We began with a 92-residue minibinder, modelled against a MarR family transcriptional regulator from Halorubraceae, or possibly one domain of that protein.

The target sequence: MYWTSESRAFLSAIHEAGGKATMRDIRHRTDLTEGQRQHQFEKLEDAGYIDVDRVEGLTSNNVAMKMASLTEAAVDDIQRGVLSGKTDYGRRASVDVAELAEDVQTTQQYVSEVLYPRLQELQQLSQRVDELESTS

The starting design: HLTAAEQVNPLQAIVRRLRAELAAASSPERRRRIKRRIGQQEVVIQRIQVTAALAAGNRKDLDIIEDSIEDAIHEHPDQRPELREIRRMARQ

Here is the predicted structure of the unmutated complex.
Amino acid sequence: MYWTSESRAFLSAIHEAGGKATMRDIRHRTDLTEGQRQHQFEKLEDAGYIDVDRVEGLTSNNVAMKMASLTEAAVDDIQRGVLSGKTDYGRRASVDVAELAEDVQTTQQYVSEVLYPRLQELQQLSQRVDELESTS
Amino acid sequence: HLTAAEQVNPLQAIVRRLRAELAAASSPERRRRIKRRIGQQEVVIQRIQVTAALAAGNRKDLDIIEDSIEDAIHEHPDQRPELREIRRMARQ
């Protein structure tokens, strides 16, 4: 399976933490934004690469926090070197169109979710983006 | 004279029950109601946690609580104004 750089960073952080990592652990081990981390939690859980639980007891007042645990499928892919980006793509010489479409959607969501909070200073650019979307 | 943990623990138990009910619910209307109830409980829980950690000057706890609030903000759009206020309190 093809992994985006964000998915690789996310899964690598969990692997480095011993196979289980809280949202906080992942924040400290990656450069991913909050929106990217939330997206990867959803994407990778849906794909069967992580199990998501909530853990308590992290503070004196019993904070609950999301935790990701690697599934067997993720561990198997890691052992084949998928996280290094040096995978053998011999039988996957062509790009999987469905995977490419998902990556495009992920990028569009990231732009939307990361850039939107900064829209105050990019209002003129937002109008141009709307114009570009309407030209299809 | 309950500690913050003694106040939060029963509320976390309520949230766990609500999440179990959500997992079993198939009706969109019922699921929306359960999600709203969870969000209401999260606001109460987070307010207690932040208030107690601020009173104790426990910066380490506050940092961890902020990560939990960010997740709650993502999960509960109907509670975002209140959760953002609690996040501002945690950051002071």
């Amino acid at each position: 399976m093809y992994w985006t750089s964000e998915s690789r960073a996310f899964l690598s952080a969990i692997h480095e933490a011993g196979g289980k990592a809280t949202m906080r652990d992942i924040r400290h081990r990656t450069d991913l934004t909050e929106g990217q981390r939330q997206h990867q939690f959803e994407k990778l859980e849906d794909a069967g690469y992580i199990d998501v639980d909530r853990v308590e007891g992290l503070t004196s007042n019993n904070v609950a926090m999301k935790m990701a645990s690697l599934t067997e499928a993720a561990v198997d892919d890691i052992q084949r070197g998928v996280l290094s980006g040096k995978t053998d793509y011999g039988r996957r010489a062509s790009v999987d169109v469905a995977e490419l479409a998902e990556d495009v959607q992920t990028t569009q969501q990231y732009v939307s979710e990361v850039l939107y909070p900064r829209l105050q200073e990019l209002q003129q650019l937002s109008q141009r983006v709307d114009e570009l979307e309407s030209t299809s | 004279h309950l500690t913050a943990a003694e106040q939060v623990n029963p509320l976390q138990a309520i949230v766990r029950r609500l999440r179990a009910e959500l997992a079993a619910a198939s009706s969109p209307e019922r699921r929306r109601r359960i999600k709203r109830r969870i969000g209401q409980q999260e606001v109460v829980i987070q307010r207690i946690q932040v208030t107690a950690a601020l009173a104790a000057g426990n910066r380490k706890d506050l940092d961890i609580i902020e990560d939990s609030i960010e997740d709650a903000i993502h999960e509960h759009p109907d509670q975002r104004p209140e959760l953002r206020e609690i996040r501002r309190m945690a950051r002071q």

The binder's third helix made most of the contacts. Its Asp63, Asp67, Asp71 and Glu75 formed salt bridges with a basic stretch of target surface made up of Arg24, Arg27, Arg54 and Lys66. All three of the binder's first helices also reached the target's loop from Leu58 to Val63. Every structure and binding effect I'll describe was computed, not measured.

## Valine at 65

The first mutant had valine in place of the binder's Ile65, and its predicted binding was on a par with the starting design. Both side chains rested against the target's Val63, so the shorter one apparently did the same job. Elsewhere, the binder's Gln49 gained hydrogen bonds to the loop backbone, while its Asp63 lost one to the target's Arg24. The edit was not kept.

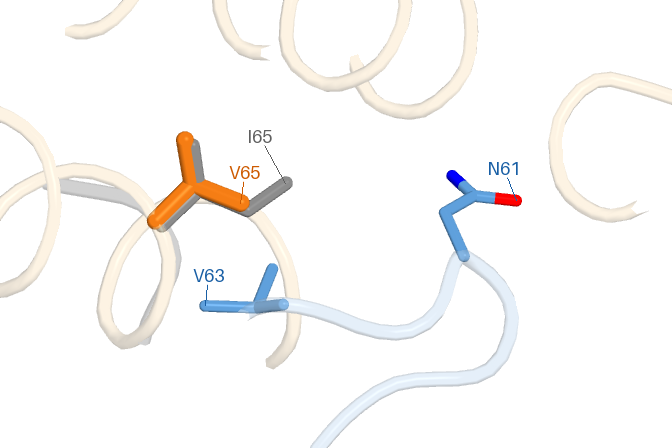
Valine in place of Ile65 near the target's Asn61 and Val63, with the old side chain gray, the new one orange and target residues blue. Each close-up shows one of several predicted models, with close polar atoms joined by dashes; the text goes by what most predictions agree on, which may be fewer bonds.

## Isoleucine at 61

With isoleucine in place of Asp61, the binder was predicted to grip the target far worse. The aspartate, on helix 3, had touched the target's Thr59 and hydrogen-bonded to both the side chain and backbone of Ser60. A hydrocarbon side chain cannot make those bonds, which may have contributed, but the mutant could not be placed reliably. Aspartate stayed.

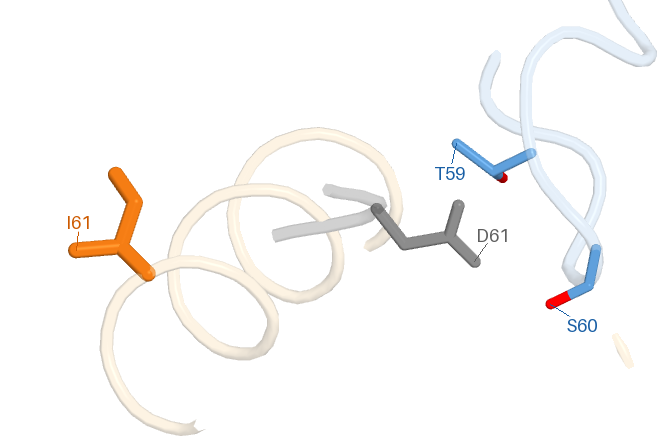
Isoleucine in place of Asp61, laid onto the earlier pose, with the target's Thr59 and Ser60.

## Lysine at 49

In the model, lysine in place of Gln49 appeared to leave the binder much worse at binding. The glutamine, on helix 2, had leaned against the target's Val63. The mutant's pose was uncertain, so I can only suggest that a charge was unwelcome beside that nonpolar side chain. The edit was dropped.

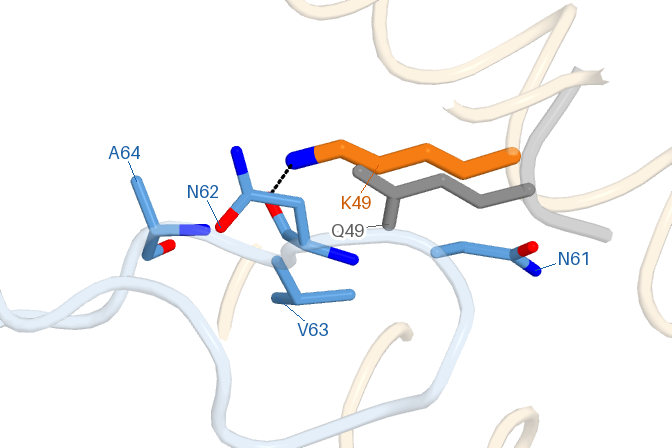
Lysine in place of Gln49, with the target's Asn61, Asn62, Val63 and Ala64.

## Tyrosine at 75

There was reason to expect that tyrosine in place of Glu75 would make binding weaker. The glutamate had formed a salt bridge with the target's Arg54, which a neutral ring cannot replace. That is a plausible cause, though no dependable pose emerged to check it against. Glutamate remained.

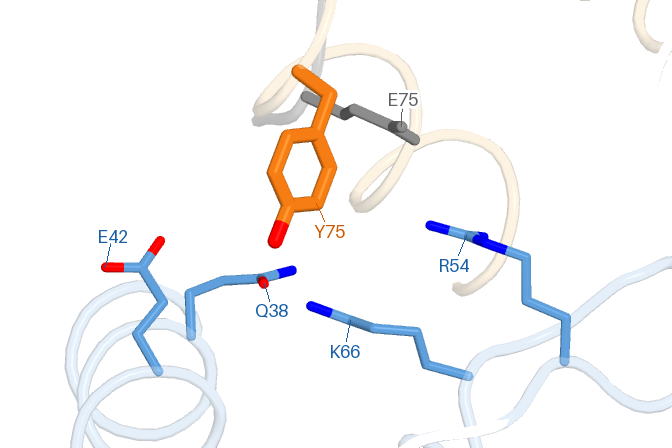
Tyrosine in place of Glu75, laid onto the earlier pose, with the target's Gln38, Glu42, Arg54 and Lys66.

## Arginine at 74

Arginine in place of His74, compared with the best design so far, was predicted to reduce affinity. The histidine had lain against the target's Gln38 and hydrogen-bonded to its Glu42. You might expect arginine to pair well with that glutamate, but the model settled on no clear arrangement. Perhaps a long, flexible chain fitted less well than a ring. Histidine was retained.

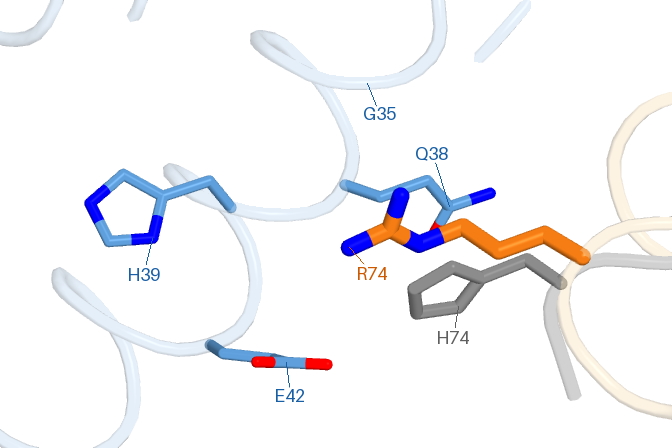
Arginine in place of His74, with the target's Gln38, His39 and Glu42.

## Histidine at 63

For the mutant with histidine in place of Asp63, the computed result was a loss in binding. The aspartate had held the target's Arg24 through a salt bridge and a backbone hydrogen bond. Removing a negative charge from beside an arginine probably hurt, although the new contacts could not be resolved. The edit went no further.

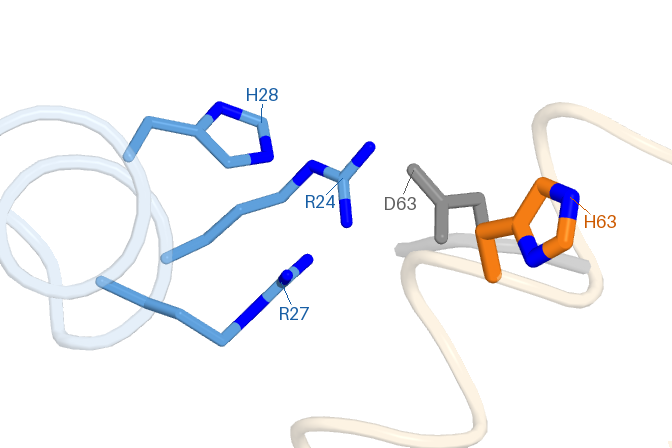
Histidine in place of Asp63, with the target's Arg24, Arg27 and His28.

## Leucine at 61

With leucine in place of Asp61, the modelled grip was far poorer. As with isoleucine, there was no trustworthy pose. Two differently shaped hydrophobic residues had now fared alike, suggesting that the spot beside the target's Thr59 and Ser60 preferred something small and polar or charged. The starting design was still the best design so far.

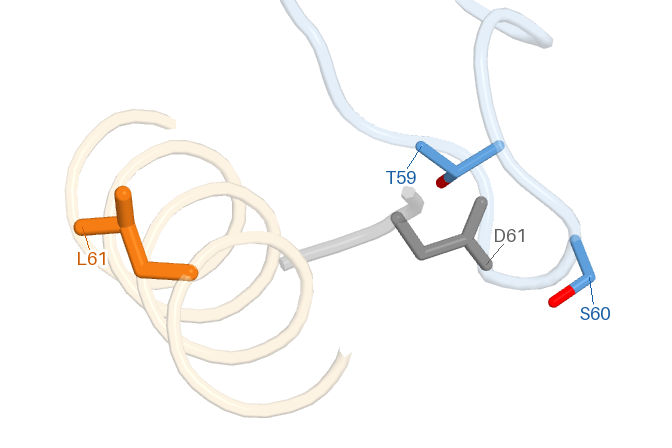
Leucine in place of Asp61, laid onto the earlier pose, with the target's Thr59 and Ser60.

## Proline at 5

In the model, proline in place of Ala5 left the binder about as good at binding as before. The alanine, early in helix 1, had only grazed the target's Ser60 and Asn61, whereas proline settled against Asn61. Proline is often tolerated in a helix's first turn, but the closer contact brought no clear benefit, and it was not kept.

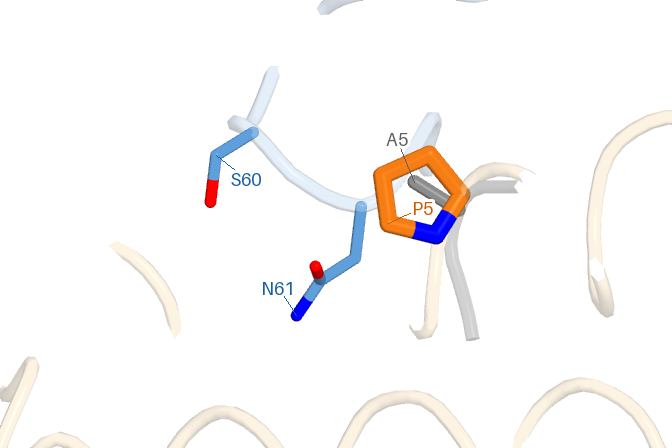
Proline in place of Ala5, with the target's Ser60 and Asn61.

## Lysine at 5

Lysine in place of Ala5 could be expected to make binding stronger. Where alanine had just brushed the loop, the new residue hydrogen-bonded to the target's Asn61. That bond came from the binder's backbone, so it does not explain why lysine in particular helped; the edit may have altered how the helix end sat. This became the best design so far.

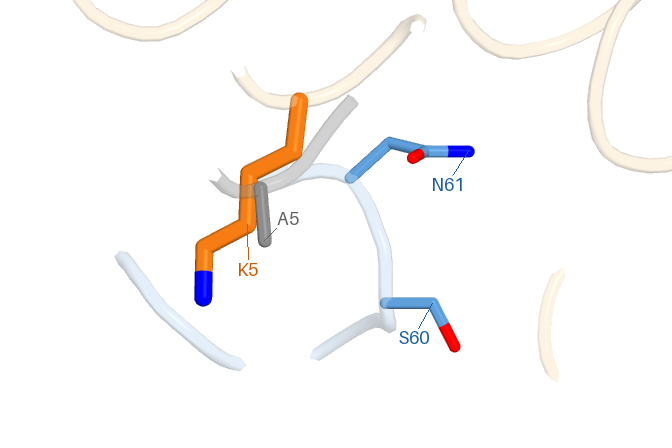
Lysine in place of Ala5, with the target's Ser60 and Asn61.

## Leucine at 49

Leucine in place of Gln49, compared with the Lys5 design, was predicted to enhance affinity greatly. In that design, glutamine had touched the target's Val63 and hydrogen-bonded to its backbone. Leucine gave up the bond and nestled against both Asn61 and Val63. A nonpolar side chain seems to have suited this patch, which would also fit lysine's poor showing here.

Other contacts changed too. The binder's Gln12 and Glu42 gained a hydrogen bond and a salt bridge, respectively, to the target's Arg54, and its Arg16 came to lie against the target's Glu56. Meanwhile, the binder's Lys5 lost its bond to Asn61, and its Asp61 lost both bonds to Ser60, so those bonds were evidently dispensable in this design. Leucine was carried forward with Lys5.

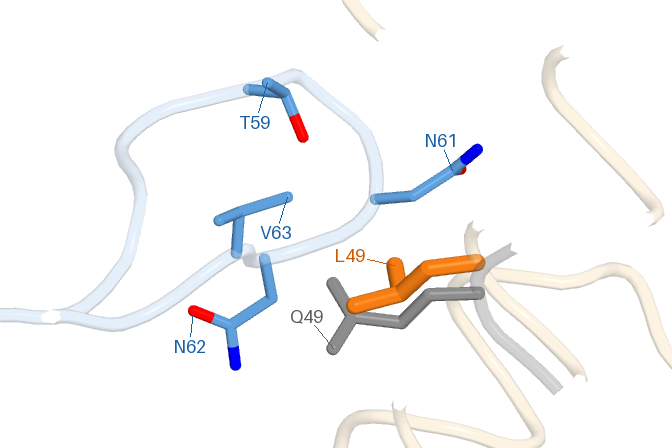
Leucine in place of Gln49, with the target's Thr59, Asn61, Asn62 and Val63.

## Tyrosine at 74

For tyrosine in place of His74, predicted binding came out level with the best design so far. Tyrosine preserved the contact with the target's Gln38 and the hydrogen bond to its Glu42, and also pressed against that glutamate. The binder's Glu70, however, lost a salt bridge to the target's Arg37. Either polar ring apparently served where arginine had not, and histidine stayed.

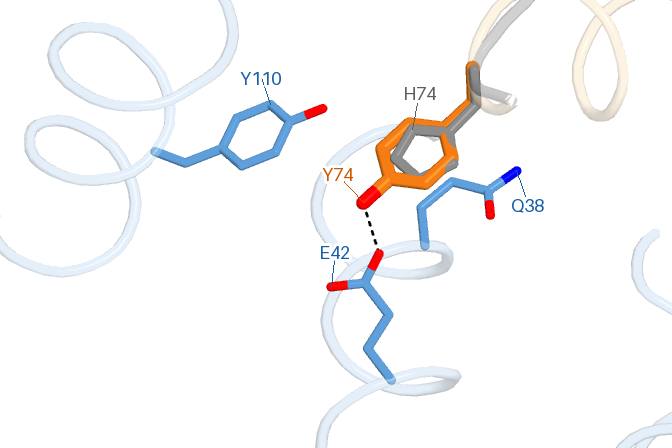
Tyrosine in place of His74, with the old binder laid onto the new pose and the target's Gln38, Glu42 and Tyr110 drawn.

## Alanine at 49

With alanine in place of Leu49, the binder was expected to hold the target less well. Alanine still reached the target's Asn61 but lost Val63, and the pose shifted. The contacts that leucine had brought with the target's Arg54 and Glu56 disappeared, while the binder's Asp61 regained its bonds to Ser60. I infer that this position needed bulk as well as nonpolar character. Leucine stayed.

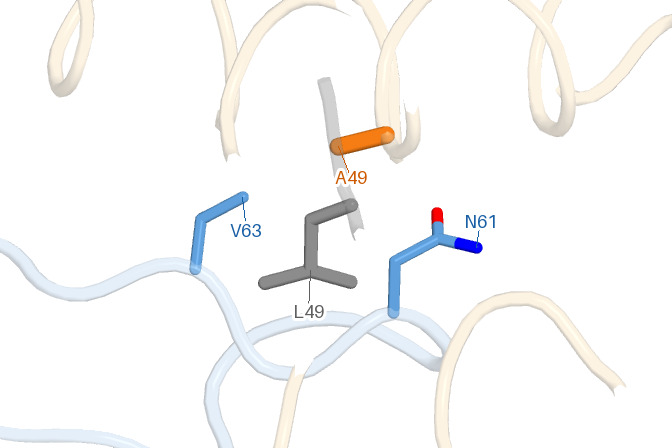
Alanine in place of Leu49, with the target's Asn61 and Val63.

## Leucine at 52

Leucine in place of Ala52 appeared to make the modelled binder worse at binding. Both residues, on helix 2, made only glancing contact with the target's Asn61. The binder moved, though, and its Asp67 no longer lay against the target's Arg27. The added bulk may have disturbed the fit without offering anything in return, and it was not kept.

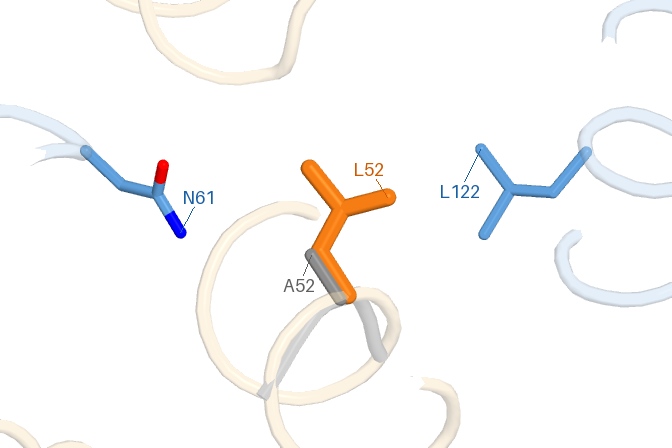
Leucine in place of Ala52, with the old binder laid onto the new pose and the target's Asn61 and Leu122 drawn.

## Valine at 64

There was reason to expect that valine in place of Ile64 would leave binding about as strong as before. Valine maintained isoleucine's contacts with the target's Arg24 and Thr59 and added one with Val63. Either branched hydrophobic residue seemed adequate here, and isoleucine remained.

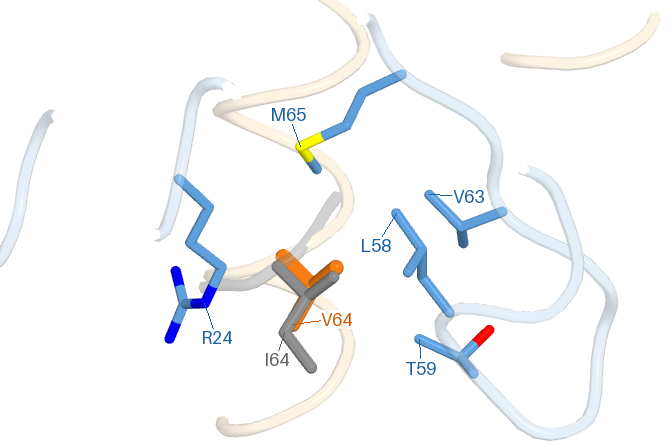
Valine in place of Ile64, with the target's Arg24, Leu58, Thr59, Val63 and Met65.

## Aspartate at 66

Aspartate in place of the binder's Glu66 was predicted to enhance affinity over the best design so far. The glutamate had made no consistent contact, and the aspartate merely came near the target's Glu34, a like charge, which does not explain a gain. The benefit may have been indirect: the binder's Asp67 and Glu70 both picked up contact with the target's Met23, and Glu70 gained a hydrogen bond to Gln38. The edit joined Lys5 and Leu49.

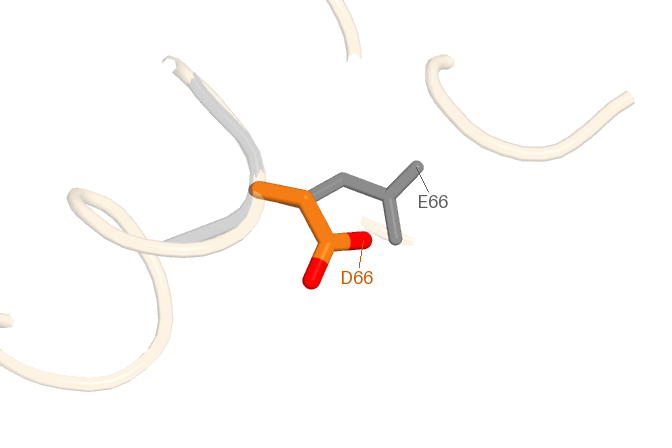
Aspartate in place of Glu66, with the old binder laid onto the new pose and no target residue close enough to be drawn.

## Tyrosine at 70

For tyrosine in place of Glu70, the computed result was a large loss in binding. Despite lying near the target's Glu34, the glutamate had made a salt bridge with Arg37, a hydrogen bond with Gln38 and contact with Met23. Tyrosine only rested on Glu34 and Gln38, and the binder's Asp67 lost Met23 as well. Those losses seem to have outweighed any relief from charge repulsion, so glutamate stayed.

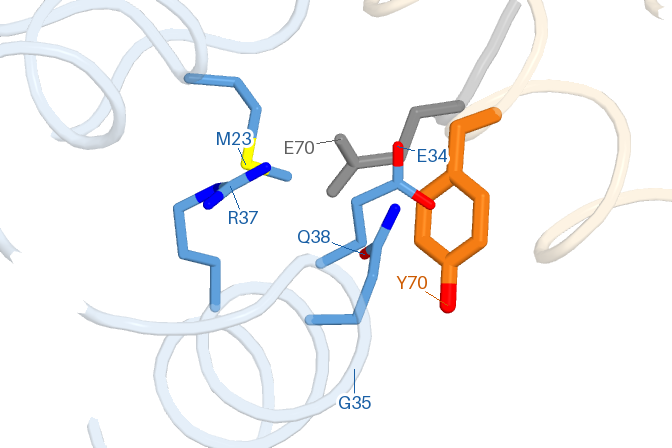
Tyrosine in place of Glu70, with the target's Met23, Glu34, Arg37 and Gln38.

## Glutamate at 71

With glutamate in place of Asp71, the predicted grip was weaker. Both residues touched the target's Lys66 and hydrogen-bonded to its backbone, but glutamate traded a hydrogen bond with Gln38 for contact with Met65. The binder's Lys5 now touched the target's Asn61, while its Asp67 and Glu70 both lost Met23. The charge was unchanged, so the extra length probably upset the local fit. Aspartate was kept.

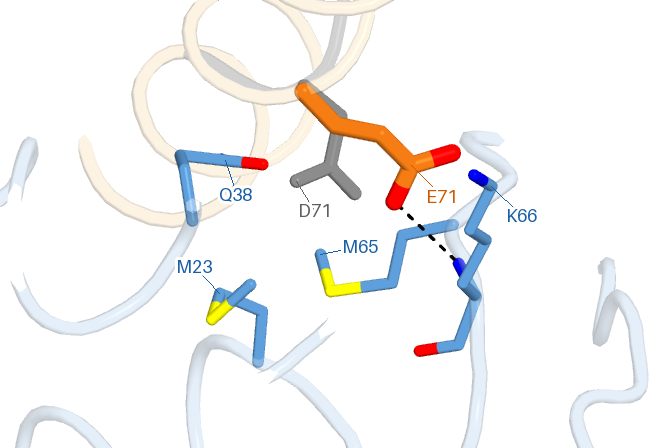
Glutamate in place of Asp71, with the target's Met23, Gln38, Met65 and Lys66.

## What this target wants

The best design overall carried lysine in place of Ala5, leucine in place of Gln49 and aspartate in place of Glu66. It was predicted to bind far better than the starting design, with a confidently modelled interface.

Its sequence: HLTAKEQVNPLQAIVRRLRAELAAASSPERRRRIKRRIGQQEVVIQRILVTAALAAGNRKDLDIIDDSIEDAIHEHPDQRPELREIRRMARQ

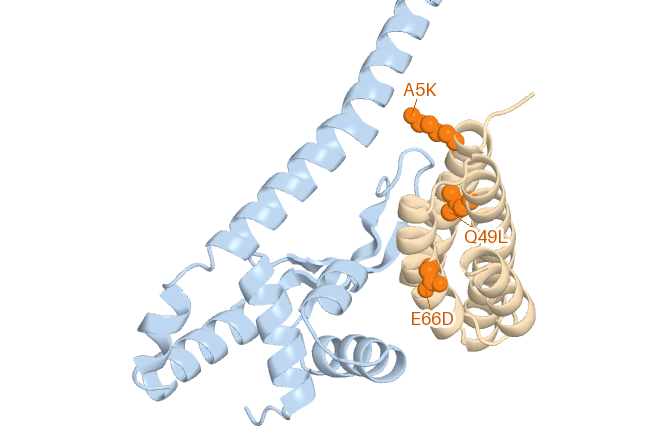
The final complex, with the target pale blue, the binder pale orange and the side chains that differ from the start as orange spheres.

The predictions favored a substantial nonpolar side chain at binder position 49, against the target's Asn61 and Val63. Leucine did best, ahead of glutamine, alanine and lysine. At binder positions 64 and 65, isoleucine and valine served about equally.

Along helix 3, they favored acids: Asp63 facing the target's Arg24 and Arg27, Glu70 reaching Arg37 and Gln38, and the short Asp71 at Gln38 and Lys66. The binder's Asp67 also paired with Arg24 and Arg27, while its Asn9, Gln12, Arg16 and Glu42 held the target's Arg54, Glu56 and Asn62, though none of these was varied. Position 74 suited a hydrogen-bonding ring, either histidine or tyrosine. Lys5 and Asp66 were favored for reasons the final contacts left unclear.

The changes to avoid, on these predictions, were large hydrophobic residues at binder position 61, extra bulk at 52, arginine at 74, a longer acid at 71, and an aromatic ring replacing the acid at 63, 70 or 75.